Designing a minibinder against a GNAT family acetyltransferase from Eubacteriales

This site on the Eubacteriales acetyltransferase posed a mixed chemical problem: a strand edge with backbone groups to pair, aromatic and methionine side chains to cover, and a helix carrying both positive and negative charges. Nothing was measured at the bench, so every structure and outcome here is a computed prediction.

Target sequence: MVLAAARNEADKRIGGSDMFQMRYLAESDKEYWYTLDKHLPEAEFIKKVTDKRGYIILDDEKPIGILRYNMFWDNTPFLTLIYIDFAYHKKGYGRKAMEFWENEMFMVKAL

Starting binder, 73 residues: EIGYQFEIDPEFFSLAEENGFDFSGIDEILPYIDKNGNYAILTYAKEENTYEYTEISKEEFEKLKEVIYEYVN

Folding the sequences together gives this model.
């Protein structure tokens, strides 16, 4: 979703929070993913990539955390893991990631 | 319809208790909004291997979500 003009003016701020991003997990993220989510079976990692149920959390294009979810009871998304690299704790990144994911799920559900 | 699945560790337990939630004996919670718009929580007690379903108010759900936000910072 891109409604750029007015939002661009609001995003002129000092600090790394201006560059918060999330993107879908890719196979190339495997090494990074497992530094934070050490016990996920490899088959489940592949499913997270294939089904787009995993995300990489970024600050200024640098990976700072991960998020994954499952669909329960046919079609209810449940956030099942969010993990922020300890170096980035207490900067509000967990809340930003949860809010991003919640909005993504709302957009998917809105028909 | 959206939900959260959380294992209860000591830090989360303490934050939840500060906000009026007593998860004594509970190892995992799944707060969610069902397809009918009802707010609910499933709680899992590992020692008993049981799940319990409890309807909660919108206010309780939102308060619990704020605890989760604080926990994940």
């Amino acid at each position: 979703m891109v409604l750029a003009a007015a939002r661009n003016e609001a995003d002129k701020r000092i600090g790394g929070s201006d560059m918060f991003q999330m993107r879908y997990l890719a196979e190339s993220d495997k090494e990074y993913w497992y530094t934070l989510d050490k016990h996920l079976p490899e088959a489940e990692f592949i499913k997270k990539v294939t089904d787009k149920r995993g995300y990489i959390i970024l600050d200024d294009e640098k990976p700072i955390g991960i998020l994954r979810y499952n669909m329960f009871w046919d079609n209810t998304p449940f956030l099942t893991l969010i993990y922020i690299d300890f170096a980035y704790h207490k900067k509000g990144y967990g809340r930003k990631a949860m809010e991003f994911w919640e909005n993504e799920m709302f957009m998917v559900k809105a028909l | 319809e959206i939900g959260y699945q959380f294992e209860i560790d000591p830090e989360f337990f303490s934050l939840a208790e500060e906000n009026g939630f007593d998860f004594s004996g509970i190892d995992e919670i799944l707060p969610y909004i069902d397809k009918n718009g009802n707010y609910a929580i499933l709680t899992y007690a590992k020692e008993e291997n049981t799940y319990e379903y409890t309807e909660i108010s919108k206010e309780e759900f939102e308060k619990l979500k704020e605890v989760i936000y604080e926990y994940v910072n």

In the starting model, the binder's first strand paired with target Pro77 and Leu79 through Gly3 and Gln5. Binder Leu30, Tyr32 and Leu42 covered target Phe72, Trp73 and Phe78, while its second helix lay against the target helix bearing Arg95, Met98 and Glu102. Each variant was made from the incumbent, the best design so far, and compared with it. All mutations were in the binder.

Variant 1. Y69K scored above the starting design and became the incumbent. Tyr69, in the second helix, had rested on target Arg95 and Met98 and hydrogen-bonded to Glu102. Lysine kept the packing and formed salt bridges with Glu99 and Glu102, so its charge probably suited this acidic patch. Binder Asn73 also gained a hydrogen bond to the target's Gly92 backbone.

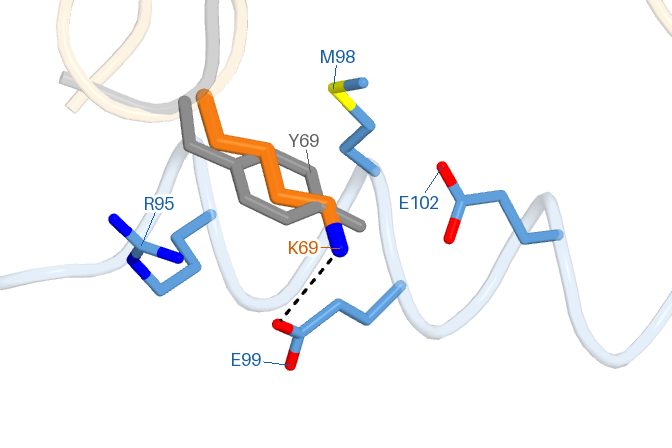
Y69K near target Arg95, Met98, Glu99 and Glu102, with the old side chain gray, the new one orange and target residues blue. These views use one predicted model apiece and draw its polar contacts as dashes; some don't hold up in repeat predictions, and the text doesn't count them.

Variant 2. Y4V was predicted to destabilize the complex and was dropped. From the first strand, Tyr4 had reached target Leu79, Met98, Trp101 and Glu102, hydrogen-bonding to the last. Valine reached only Leu79, and binder Val72 lost touch with target Ile82. Although valine suits strands, it was apparently too short to replace the ring.

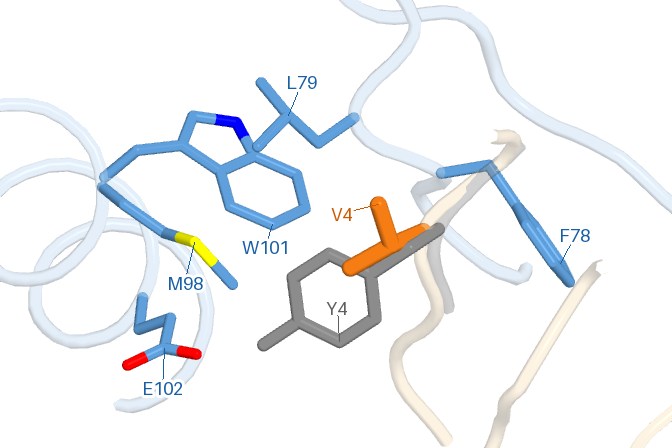
Y4V with target Phe78, Leu79, Met98, Trp101 and Glu102.

Variant 3. E1G scored above the incumbent and replaced it. Glu1 had bridged to target Lys109 in the starting model, but by now only grazed Thr76 and Pro77. Glycine brushed those two and Lys109, while binder Val72 lost its Ile82 contact. These contacts did not explain the gain.

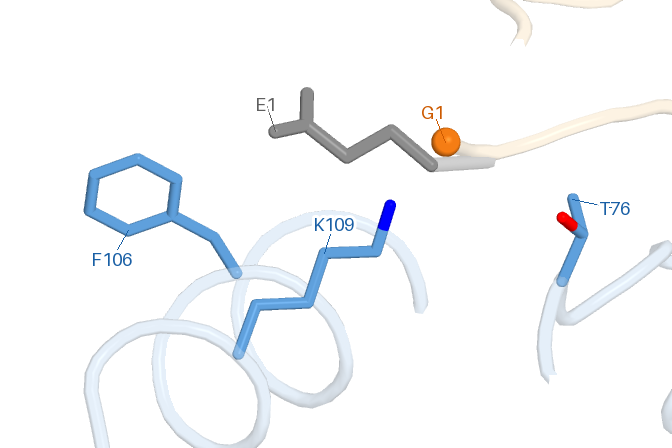
E1G with target Thr76, Phe106 and Lys109.

Variant 4. Y32W scored level with the incumbent and was not kept. Both rings, projecting from the second strand, packed against target Trp73 and Phe78. Tyrosine seemingly covered this aromatic patch well enough already.

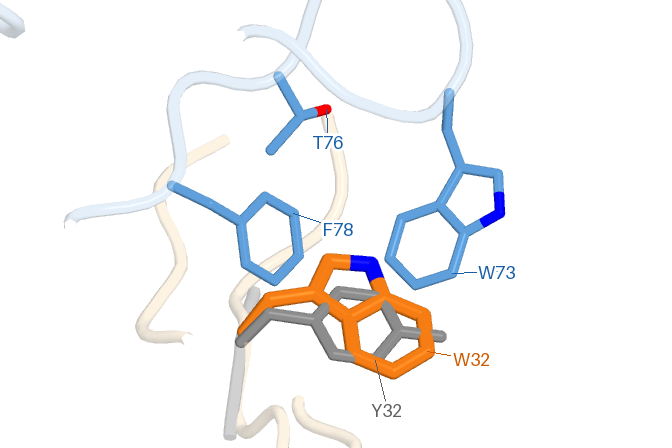
Y32W with target Trp73, Thr76 and Phe78.

Variant 5. E70P scored far below the incumbent and was discarded. Glu70 had made only glancing contact with target Arg95, yet the variant could not be placed on the target with confidence. Proline lacks a backbone NH and may have distorted the end of the binder's second helix.

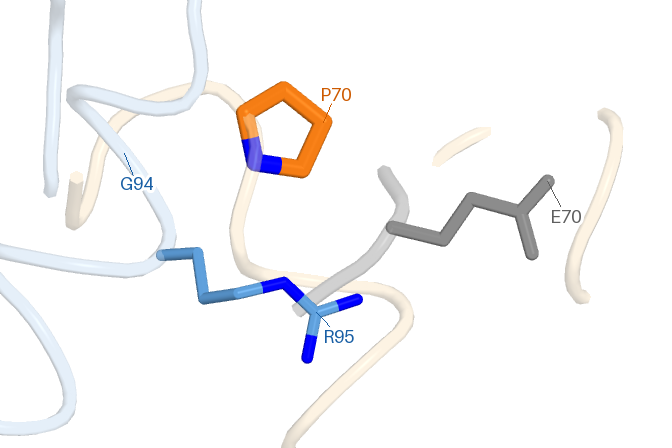
E70P laid onto the earlier design's pose, with target Gly94 and Arg95.

Variant 6. E70L left the predicted stability essentially unchanged, so Glu70 stayed. Leucine, like glutamate, just skimmed target Arg95. Together with the proline result, this suggested that helix compatibility mattered more here than charge.

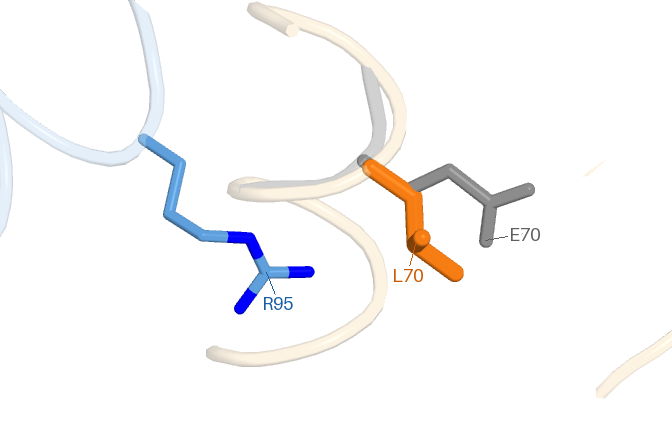
E70L beside target Arg95.

Variant 7. Q5E scored about the same as the incumbent and was set aside. Glutamate preserved the first strand's backbone hydrogen bonding to target Leu79 and the contact with Phe72, and added packing on Thr80. Backbone pairing, which either residue could supply, was probably this position's main contribution.

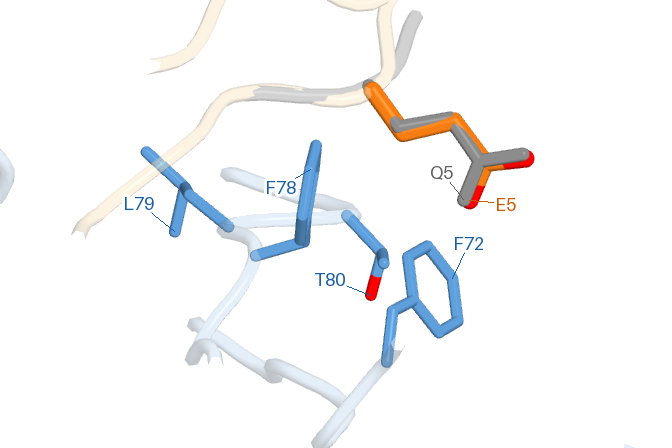
Q5E with target Phe72, Phe78, Leu79 and Thr80.

Variant 8. Y4R was predicted to destabilize the complex severely and was rejected. No reliable binding arrangement emerged, so there were no new contacts to interpret. Arginine had the length valine lacked, but presumably could not replace an uncharged ring among target Leu79, Met98 and Trp101, even with Glu102 nearby.

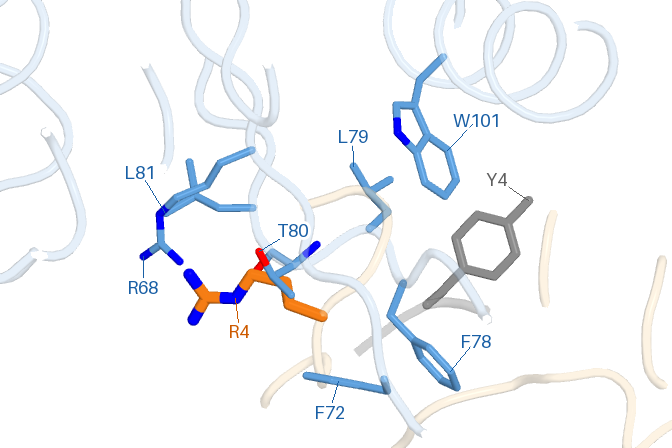
Y4R laid onto the earlier design's pose, with target Arg68, Phe72, Phe78, Leu79, Thr80, Leu81 and Trp101.

Variant 9. With I68M the design scored much as before, and the incumbent stood. Methionine, like isoleucine, packed from the second helix against target Met98, and binder Val72 regained Ile82. Either hydrophobic side chain appeared adequate.

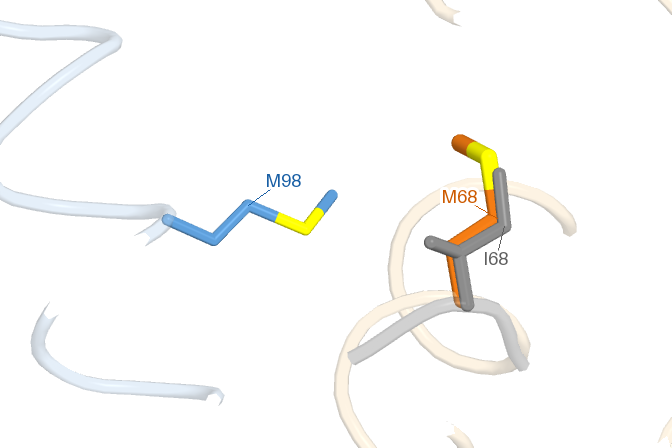
I68M beside target Met98.

Variant 10. T54K+N73D was predicted to stabilize the complex, and both mutations were carried forward. Position 54, in the fourth strand, made no lasting target contact before or after. Asn73, the binder's last residue, had hydrogen-bonded to the backbone of target Lys90 and Gly92. Aspartate kept those bonds, added others to the backbone of Lys91, Tyr93, Gly94 and Arg95, and nestled against this stretch. Backbone NH groups where a loop enters a helix often welcome a carboxylate, which offered a plausible explanation, although neither mutation was tested alone.

Nearby, target Glu102 swapped its salt bridge from binder Lys69 to Lys65, and target Lys90 lost one with binder Glu11 but gained a hydrogen bond from the Glu70 backbone. Binder Val72 again met Ile82.

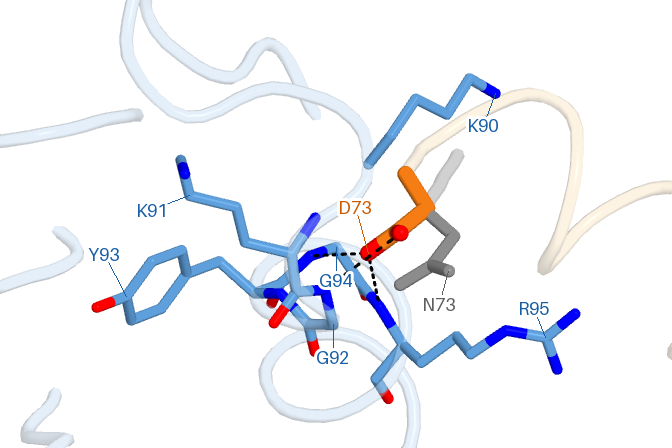
N73D with target Lys90, Lys91, Gly92, Tyr93, Gly94 and Arg95.

Variant 11. I68L+V72A scored below the incumbent and went no further. Leu68 still met target Met98, but Ala72, at the end of the second helix, touched only Gly94 where valine had also reached Ile82. Binder Lys65 left Met98, and the hydrogen bonds from binder Glu70 and Asp73 to target Lys90 and Lys91, respectively, disappeared, although Lys69 regained Glu102. The smaller alanine may have loosened this corner, but its effect could not be separated from leucine's.

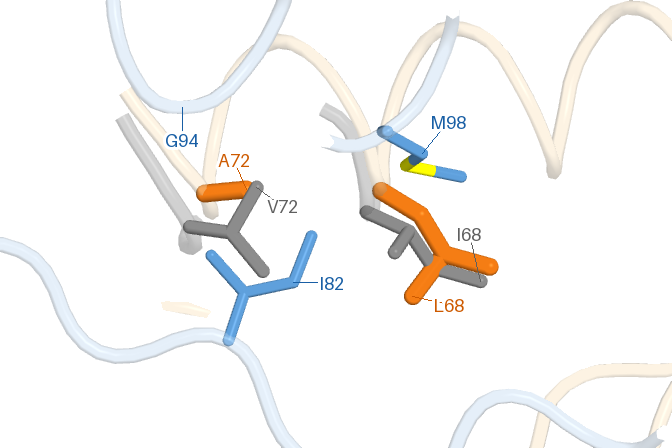
I68L+V72A with target Ile82, Gly94 and Met98.

Variant 12. S57T scored on a par with the incumbent and was not adopted. Neither residue at this loop position had a steady contact with the target, consistent with a conservative change outside the interface.

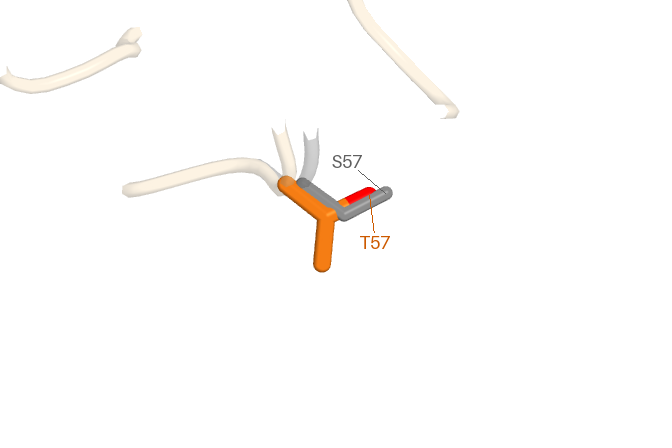
S57T, with no target residue close enough to be drawn.

Variant 13. I2W+I68W scored far below the incumbent, which was retained. Ile2, in the first strand, had packed against target Trp101, Glu102 and Met105, whereas Trp2 met Pro77 and Trp101. Trp68 still touched Met98. Binder Asp73 lost its Lys91 hydrogen bond and Gly94 packing, while Gln5 picked up Thr80. The bulky rings may have shifted the binder, though neither could be blamed individually.

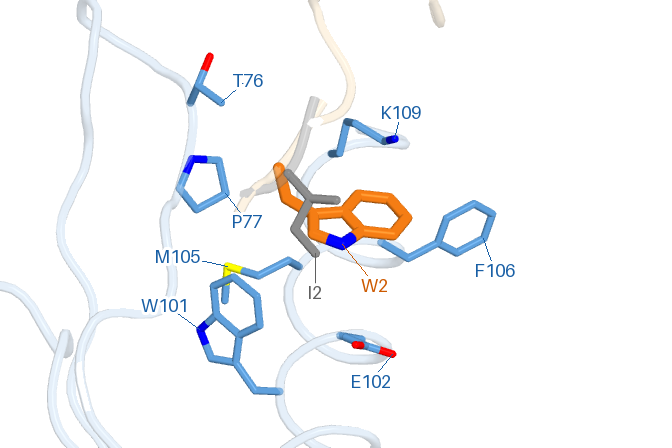
I2W with target Thr76, Pro77, Trp101, Glu102, Met105, Phe106 and Lys109.

Variant 14. For G3F the prediction was a strongly destabilized complex, so Gly3 remained. Phenylalanine kept the backbone pairing with target Pro77 and Leu79 and added packing on Trp73, Thr76 and Phe78. However, binder Tyr4 lost target Trp101, and binder Gln5 and Leu30 both lost Phe72. The ring probably acted as a wedge where glycine had allowed a close approach.

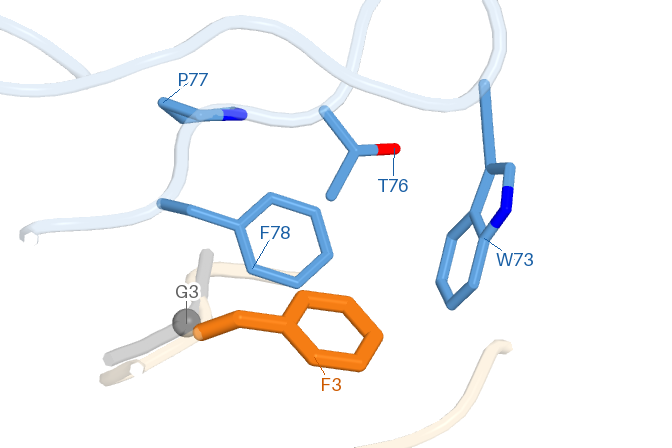
G3F with target Trp73, Thr76, Pro77 and Phe78.

Variant 15. I2N scored below the incumbent and was abandoned. Like tryptophan earlier, asparagine touched target Pro77 and Trp101 but gave up Glu102 and Met105. Isoleucine's compact, nonpolar shape seemed to fit this surface better than a polar amide or a large ring.

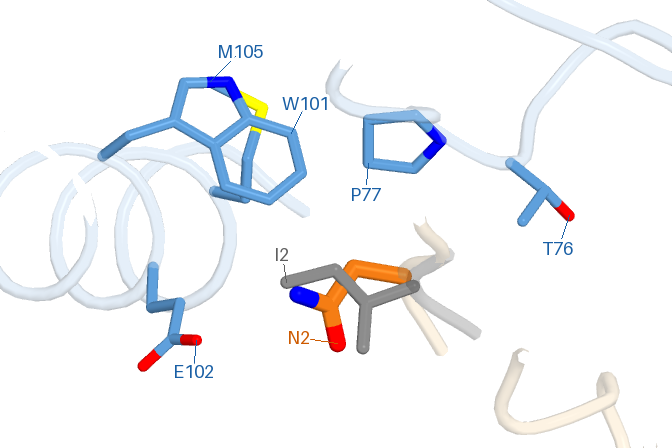
I2N with target Thr76, Pro77, Trp101, Glu102 and Met105.

Variant 16. V72E was predicted to destabilize the complex sharply and was not kept. Valine had sat against target Ile82 and Gly94, while the glutamate variant yielded no trustworthy placement. The likely cost was forcing a longer, charged side chain into a snug nonpolar spot.

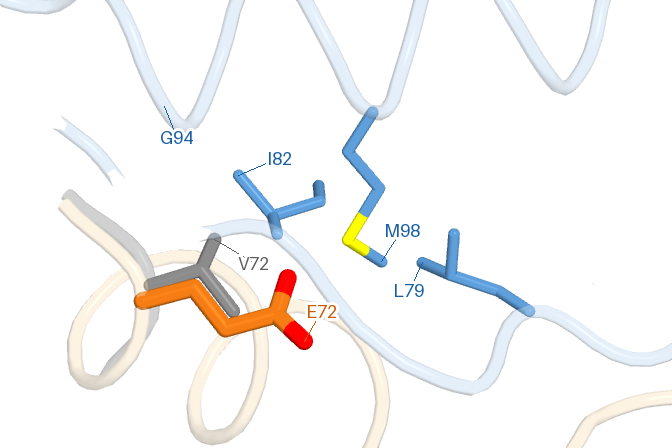
V72E laid onto the earlier design's pose, with target Leu79, Ile82, Gly94 and Met98.

The best design overall was variant 10, carrying E1G+T54K+Y69K+N73D. It scored far above the start, and its interface was predicted with confidence.

Final binder: GIGYQFEIDPEFFSLAEENGFDFSGIDEILPYIDKNGNYAILTYAKEENTYEYKEISKEEFEKLKEVIKEYVD

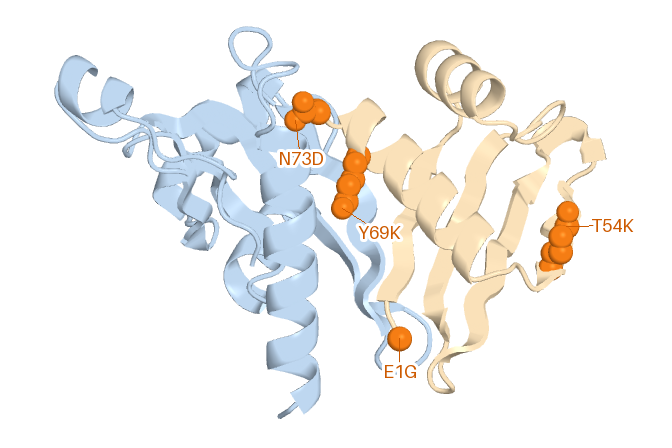
The whole final complex, with the target pale blue, the binder pale orange and side chains that differ from the start as orange spheres.

For this target, the predictions favored a binder strand paired closely with target Pro77 and Leu79. It called for a compact hydrophobe at position 2 against Trp101 and Met105, glycine at 3, and tyrosine at 4 spanning Leu79, Met98, Trp101 and Glu102. Beside it, either tyrosine or tryptophan at 32 covered target Trp73 and Phe78.

Along the binder's helix, they favored a medium hydrophobe at 68 on target Met98, lysine at 69 facing Glu99, and valine at 72 against Ile82 and Gly94. Aspartate at 73, facing the target backbone from Lys90 to Arg95, was favored in combination with Lys54. Positions 5, 57 and 70 tolerated modest changes. The predictions argued against bulk at 3, a short or charged residue at 4, asparagine at 2, paired tryptophans at 2 and 68, proline at 70 and a negative charge at 72.